The target is a heavy metal-binding domain-containing protein from Neolewinella, possibly a single domain of it, with this sequence: MLTTTVDQLTTHHITQYLGVVSGSSIIGGEERGLLAAALGAAADGIPAPYERLEREARLRAMDHMRQQAELVGGQAIVGLQIKHELLDASRQITLVLALGTAVKLQGW

The starting design is a 70-residue helical minibinder: SDLEAIVKSTISSFTNLYDQAKKVSPELVKTPEFRKKIGRLIKALASLSVVVPEDEVDDISEKILNAVFQ

Structure prediction before any mutation:
Amino acid sequence: MLTTTVDQLTTHHITQYLGVVSGSSIIGGEERGLLAAALGAAADGIPAPYERLEREARLRAMDHMRQQAELVGGQAIVGLQIKHELLDASRQITLVLALGTAVKLQGW
Amino acid sequence: SDLEAIVKSTISSFTNLYDQAKKVSPELVKTPEFRKKIGRLIKALASLSVVVPEDEVDDISEKILNAVFQ
């Protein structure tokens, strides 16, 4: 499903705005703890494992958002935002939230 | 109906979130702070949805929240 961060599409005409759709995913404290322990010996080294965990959680959240868009008859999502919210500071549990507006396109 | 579809999808999405959070921390999902945070998120989404009537946002949001935490 076509998804964009801007509130319109230059290649398609939006015929209907269907409303806000969302998806979420959690980065667990255990995953972060294992990553922090692995980086302890190379603390200046490699943020790639954090980036991979965040990227995977973001992709899961976006996939859930697209599923909600399909259920309401959406053909694209505009206005994509990714938000991170700390659910538990002591365990470093983070919510990744994907938000967007589901739309219908001309000719679809 | 579109309203029924959005309600069902939202319950499913937040139940999945609840289950993920429970796997990570069974104690977190028991806290009133977690329930309040999830409730605020559900209410914000319902208030922005074109298919949820403005005067039904609170009732529908509470129905969804109760279904997630049942």

The site is a largely hydrophobic β-sheet face with a helix along one side. The binder's first helix runs from Gln68 and Val72 of that target helix, across the sheet at Ser24, Ile26 and Leu95, to Ile93. Its short second helix meets the target's Asp88 and Ile93, and its third reaches from the target's Glu85 and Leu87 to Ser22 and Val20.

All structures and outcomes here are computational predictions, and none has been tested in the laboratory. Each round makes replacements in the template, meaning the best design so far, and is judged against it.

## Round 1: Ala21

A21N lowers predicted affinity. The binder's Ala21, in the first helix, only grazes the target's Ile26, and with asparagine there the complex cannot be modelled with confidence. A larger, polar side chain may sit badly beside a hydrophobic one, and asparagine is also a poorer helix former. The starting design remains the template.

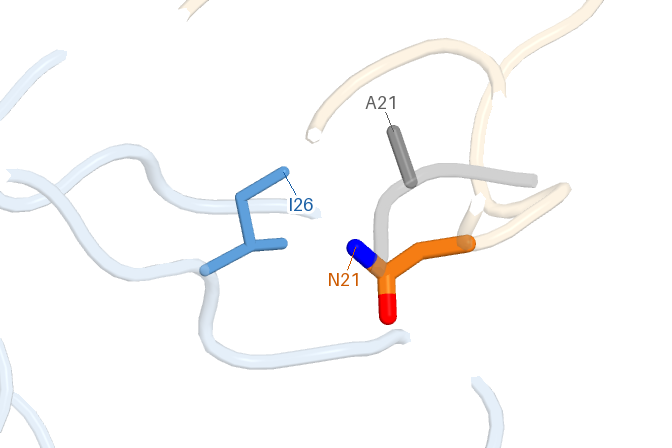
A21N beside the target's Ile26, with the old side chain in gray, the new one in orange and target residues in blue. The close-ups each come from a single predicted structure, whose polar contacts are dashed; only those that persist from model to model count as bonds in the text.

## Round 2: Ser25 and Val51

With S25M and V51I, both in binder loops, predicted affinity is essentially unchanged. Ser25 only brushes the target's Arg91 and Ile93, whereas methionine lies against these and Asp88. Position 51 trades a faint contact with the target's Leu18 for a firmer one with Val72, and the binder's Ile6 gains the target's Gln68.

However, the binder's Leu28 loses the target's Asp88 and Ile93, and its Gln20 stops hydrogen bonding to the Ile26 backbone. Gains and losses appear to cancel, and neither replacement is kept.

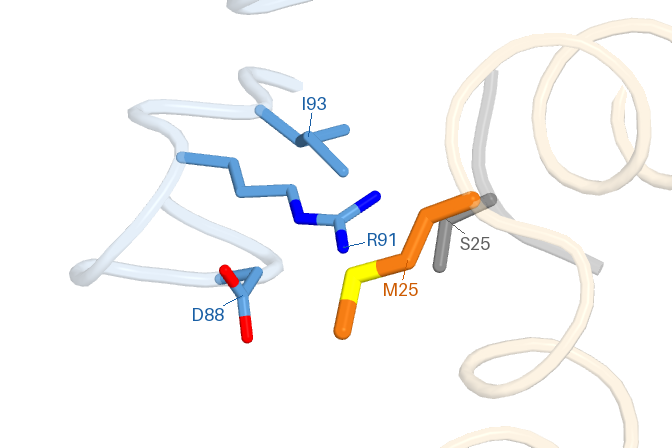
S25M with the target's Asp88, Arg91 and Ile93.

## Round 3: Ser9 and Gln20

S9A and Q20R together underperform in silico. In the template's first helix, Ser9 rests against the target's Gln68, while Gln20 lies on the target's Ile26 and hydrogen bonds to its backbone. Alanine removes a hydroxyl, and arginine exchanges a neutral amide for a longer, charged group. Either could be responsible, and the variant's placement is too uncertain to tell.

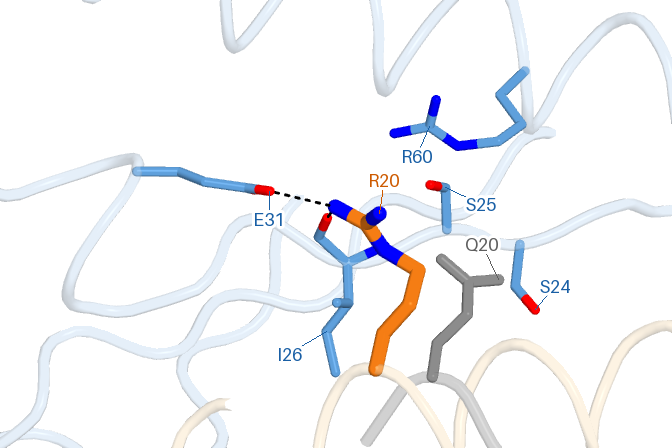
Q20R near the target's Ser24, Ser25, Ile26, Glu31 and Arg60.

## Round 4: Ser13

The S13R variant is expected to be a weaker binder. Ser13 faces the sheet from the binder's first helix, lightly touching the target's Ser22, Gly23 and Ser24. No reliable arrangement emerges with arginine. The helix probably passes too close to the sheet here to accommodate a long, charged side chain.

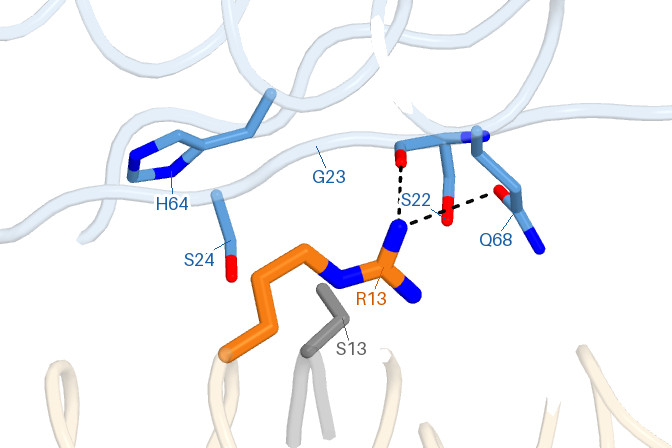
S13R among the target's Ser22, Gly23, Ser24, His64 and Gln68.

## Round 5: Ile6 and Leu48

Combining I6V with L48M leaves predicted affinity about level. The shorter valine gives up Ile6's contact with the target's Val72 and just reaches Leu18, while methionine covers the target's Val20 as Leu48 does. The binder's Leu28 and Val50 also slip off the target's Asp88 and Leu18, respectively. These conservative hydrophobic exchanges seem tolerated, but the template stays as it is.

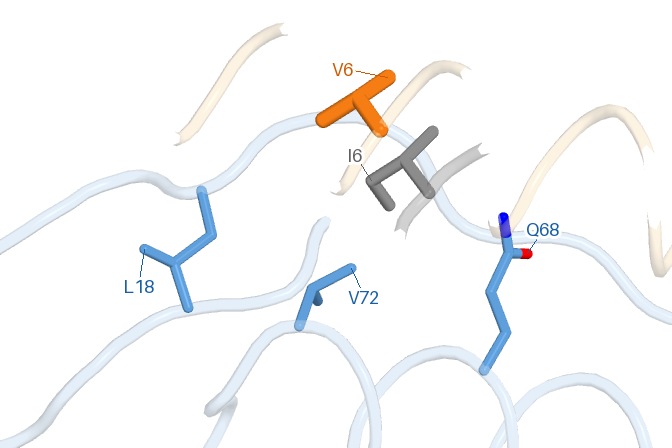
I6V with the target's Leu18, Gln68 and Val72.

## Round 6: Phe34

Predicted affinity falls with F34Q. Phe34, in the binder's third helix, makes only marginal contact with the target's Leu87, yet the glutamine variant has no dependable binding geometry. So light a contact hardly explains the loss. The ring may also support the binder's own fold in a way that a polar amide cannot.

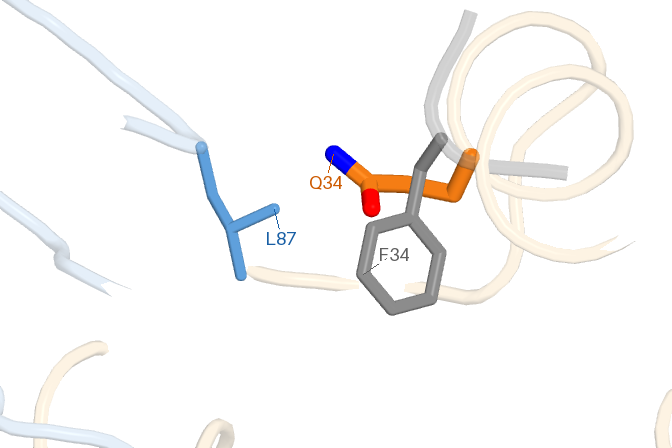
F34Q beside the target's Leu87, with the variant laid onto the earlier design's pose.

## Round 7: Gln20 and Leu28

Q20H paired with L28I gives lower predicted affinity. Histidine is stiffer than the binder's Gln20 and may be unable to reach the backbone of the target's Ile26. In the second helix, Leu28 nestles against the target's Asp88 and Ile93, and isoleucine branches closer to the main chain, which could alter that fit. The modelled complex is uncertain, and the two effects cannot be separated.

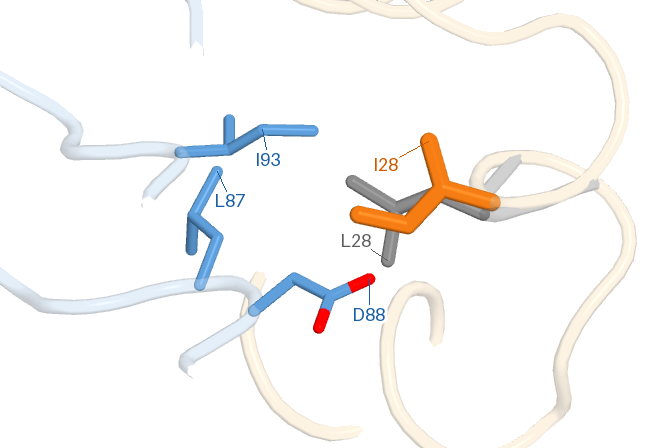
L28I with the target's Leu87, Asp88 and Ile93.

## Round 8: Phe34 and Lys37

A variant carrying F34Y and K37S underperforms in silico. Lys37, in the binder's third helix, forms a salt bridge with the target's Glu85, hydrogen bonds to the Leu86 backbone and lays its carbon chain along Leu87. Serine lacks both the reach and the charge, making it a plausible cause. Tyrosine also adds a hydroxyl near the target's Leu87, however, and there is no trustworthy model to distinguish them.

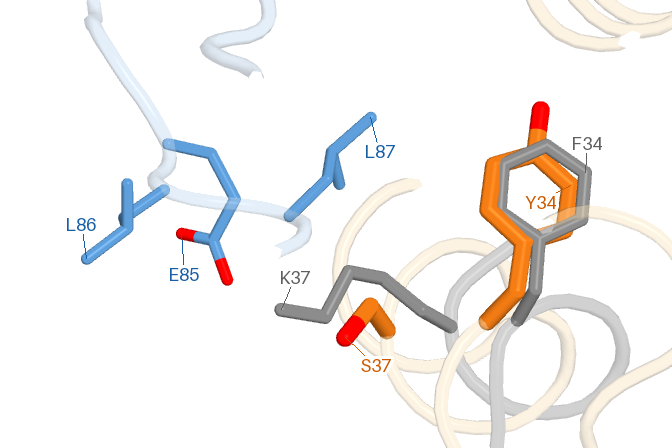
K37S and F34Y with the target's Glu85, Leu86 and Leu87.

## Round 9: Lys37

K37R alone is expected to make a weaker binder. Arginine keeps the positive charge, yet the variant is not placed convincingly on the target. Charge therefore seems insufficient. Lysine's compact ammonium tip may fit between the target's Glu85 and the Leu86 backbone in a way that a broad, flat guanidinium group does not.

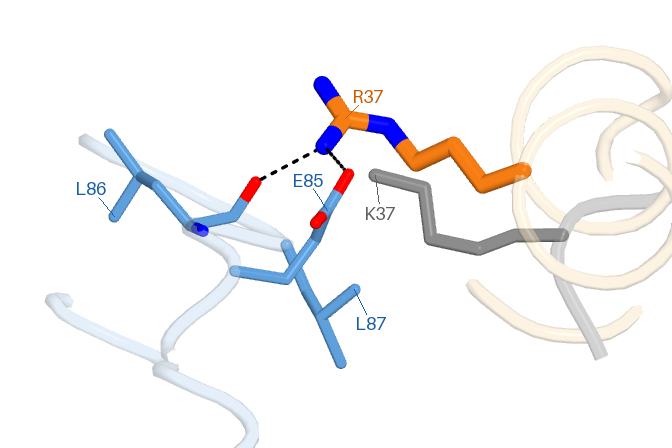
K37R with the target's Glu85, Leu86 and Leu87.

## Round 10: Leu45 and Leu48

Predicted affinity is lower with L45K and L48E. These leucines in the binder's third helix cover the target's Ser22 and Val20, respectively. How the variant would sit is unclear, but burying charged groups against this uncharged strand would probably cost hydration with little in return. Neither replacement can be blamed individually.

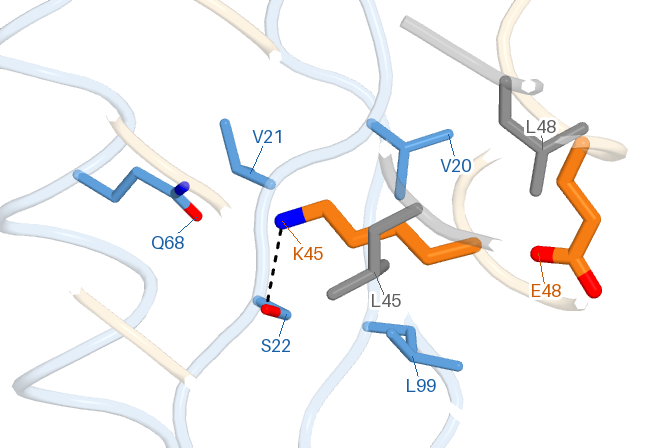
L45K and L48E near the target's Val20, Val21, Ser22, Gln68 and Leu99.

## Round 11: Ile6 and Lys37

When I6M accompanies K37L, predicted affinity falls. Methionine is a more flexible stand-in for the binder's Ile6 against the target's Val72. Leucine at 37 could still touch the target's Leu87, but it cannot make lysine's salt bridge to Glu85 or hydrogen bond to Leu86. The variant has no credible docked structure. The result fits the other losses at position 37, although methionine may contribute.

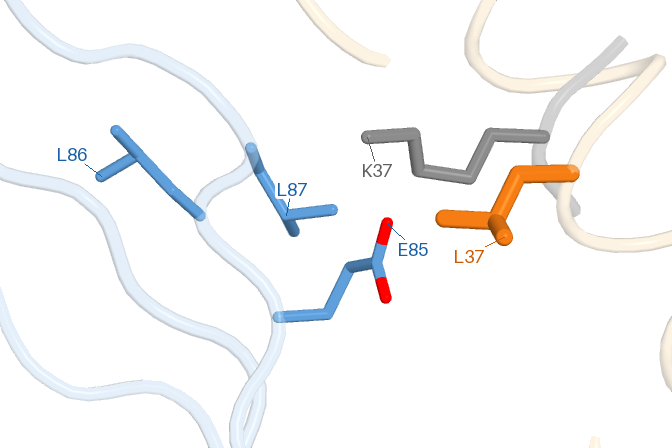
K37L with the target's Glu85, Leu86 and Leu87.

## Round 12: Leu45 and Ser49

L45Y with S49Q performs about like the template in silico. Where Leu45 meets only the target's Ser22, tyrosine spreads over Val20, Val21 and Ser22, hydrogen bonding to the backbone of both valines and to Gln68. Glutamine at binder loop position 49 turns a glancing contact with the target's Val20 into close packing and a backbone hydrogen bond.

Meanwhile, the binder's Ile6, Thr10 and Val50 lose the target's Val72, Gln68 and Leu18, respectively. Richer local contacts apparently do no more than offset those losses, and the pair is not adopted.

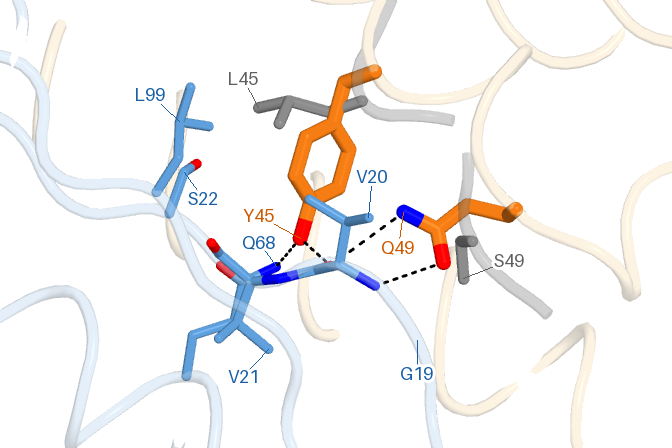
L45Y and S49Q with the target's Gly19, Val20, Val21, Ser22, Gln68 and Leu99.

## Round 13: Ala21

A21E underperforms in silico. As with asparagine, the binder's light touch on the target's Ile26 gives way to an uncertain complex. Glutamate suits helices well, so helix propensity is unlikely to explain both results. Added bulk or polarity beside a hydrophobic patch is the simpler inference.

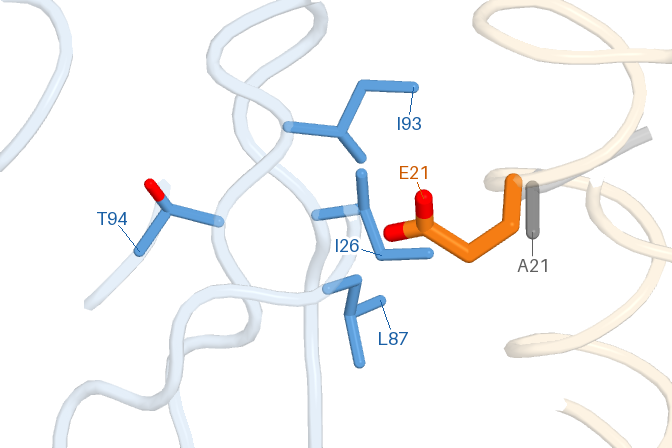
A21E near the target's Ile26, Leu87, Ile93 and Thr94, with the variant laid onto the earlier design's pose.

## Round 14: Leu41

Predicted affinity holds roughly steady with L41I. Leu41, in the binder's third helix, skims the target's Glu85, Leu95 and Leu97, and isoleucine skims just the leucines. Elsewhere, the binder's Ile6 picks up the target's Gln68 and its Val24 leaves Gly28. This loosely packed position seems to accept either isomer, and the starting design is still the template.

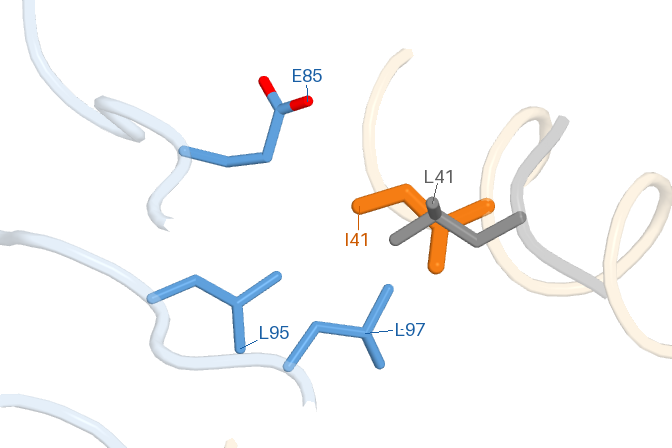
L41I with the target's Glu85, Leu95 and Leu97.

## Round 15: Val7 and Ala46

With V7I and A46L, predicted affinity rises sharply. Neither position, in the binder's first and third helices, has a lasting contact with the target before or after, but the first helix engages differently. Its Asp2 now hydrogen bonds to the target's Gln16, Ala5 takes over Val72, and Ile6 moves onto Gly19. The binder's Thr10 loses its bond to the target's Gln68, and Leu17 leaves Ile26.

The larger hydrophobic side chains may improve packing within the binder and so reposition its helices, though the share of each is unknown. This variant becomes the template.

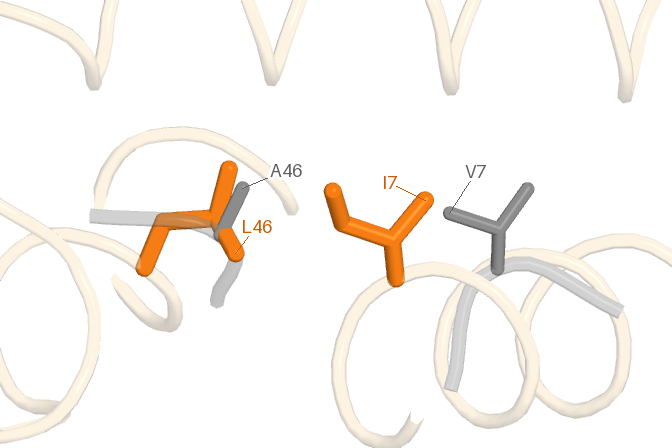
V7I and A46L, with no target residue close enough to be drawn.

## Round 16: Ala44 and Glu62

Adding A44G and E62A outperforms the new template in silico. These positions, in the binder's third and fourth helices, also stay clear of the target in both designs. The binder's Ile6 gains the target's Leu18, and its Thr10 recovers the hydrogen bond to Gln68. Smaller side chains might let the helices settle differently, but the contacts do not reveal which replacement helps or how. Both are carried forward.

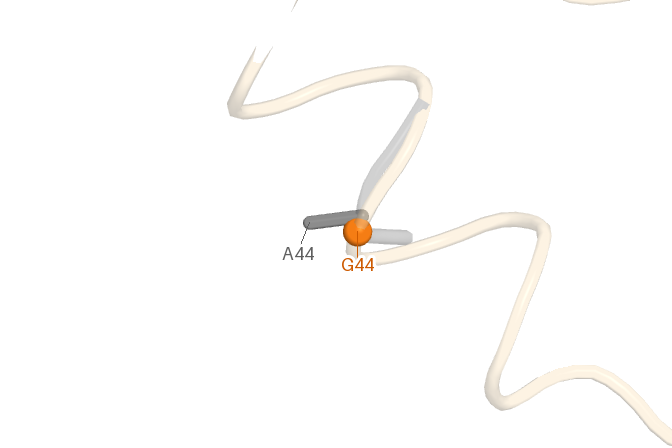
A44G, with no target residue close enough to be drawn.

## Round 17: Ile6 and Gln20

I6H plus Q20E is expected to be a much weaker binder. The template's Ile6 lies on the target's Leu18 and Gly19, whereas histidine only hovers near Val20, Gln68 and Val72. The template's Gln20 hydrogen bonds to the backbone of the target's Ser24 and Ile26, but glutamate, which has no amide to donate a hydrogen bond, merely grazes Ile26.

The binder's Ala5 also loses the target's Val72, and its Ser9 and Ser49 lose hydrogen bonds to Gln68 and the Val20 backbone. Loosening the first helix at both ends plausibly explains the size of the drop. The template is unchanged.

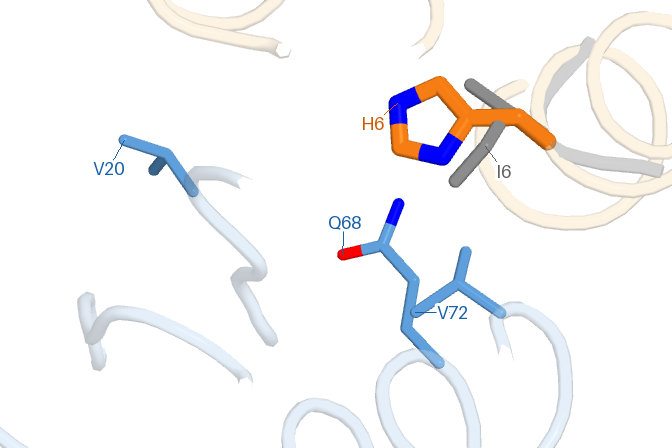
I6H with the target's Val20, Gln68 and Val72, with the old binder laid onto the new pose.

## Round 18: Leu45

Predicted affinity is higher with L45Q. In this template, Leu45 touches the target's Val20 and Leu99. Glutamine keeps Val20, gives up Leu99 and hydrogen bonds to Ser22. The binder's Ser12 gains a hydrogen bond to the target's Gln68 as Thr10 loses its own, and Ser9 no longer presses against Gln68 and Leu71.

Glutamine probably suits this mixed surface because its carbon chain covers the valine while its neutral tip pairs with the serine. The replacement is kept.

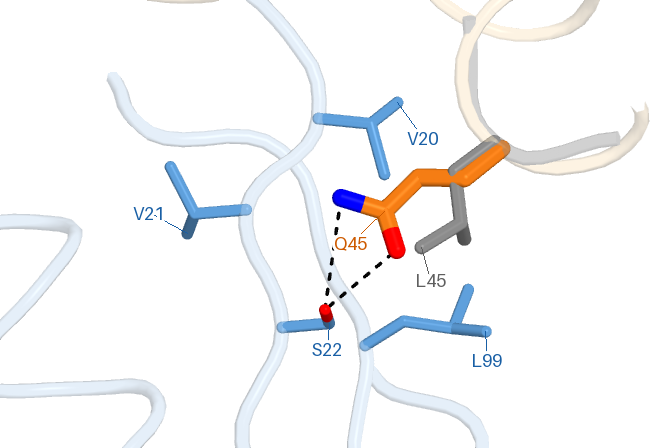
L45Q with the target's Val20, Val21, Ser22 and Leu99.

## The resulting design

The best design carries V7I, A44G, L45Q, A46L and E62A. Its interface is modelled with confidence, and its predicted affinity is far higher than at the start.

Its sequence is: SDLEAIIKSTISSFTNLYDQAKKVSPELVKTPEFRKKIGRLIKGQLSLSVVVPEDEVDDISAKILNAVFQ

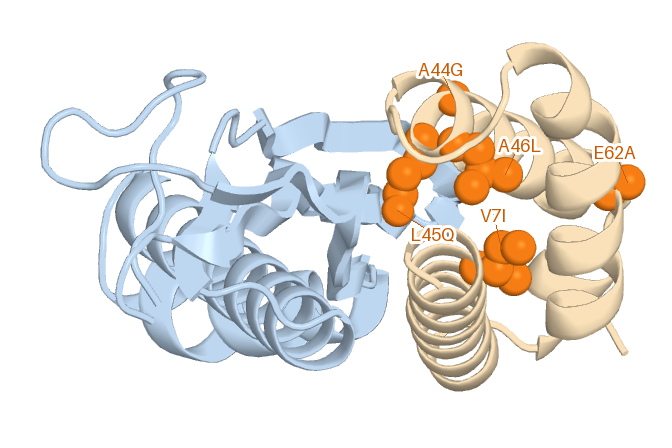
The whole final complex, with the target in pale blue, the binder in pale orange and the side chains that differ from the start as orange spheres.

## What this target wants

The predictions favor a first helix that lies close along the site. It uses Asp2 to bond with the target's Gln16, Ala5 against Val72, and an aliphatic residue at 6 over Leu18 and Gly19. Small polar Ser9, Ser12 and Ser13 hydrogen bond to the target's Gln68 and the Ser22 backbone. Gln20 supplies a neutral amide to the backbone of the target's Ser24 and Ile26, and every variant replacing it fares worse, though always alongside another change.

Hydrophobic Leu17, Val24, Leu28 and Phe34 on the binder cover the target's Leu95, Ile93 and Leu87. Position 37 favors lysine specifically, for the target's Glu85 and Leu86 backbone, with even arginine falling short. Glutamine at 45 and serine at 49 pair uncharged polar groups with the target's Ser22 and Val20 backbone.

The predictions disfavor arginine at binder position 13, larger polar residues at 21, glutamine at 34, and charges at 45 and 48 together. Extra contacts bring no evident gain when others are lost. The largest predicted improvement comes from Ile7 and Leu46 together, neither in steady contact with the target, so the residues behind the interface deserve as much attention as those within it.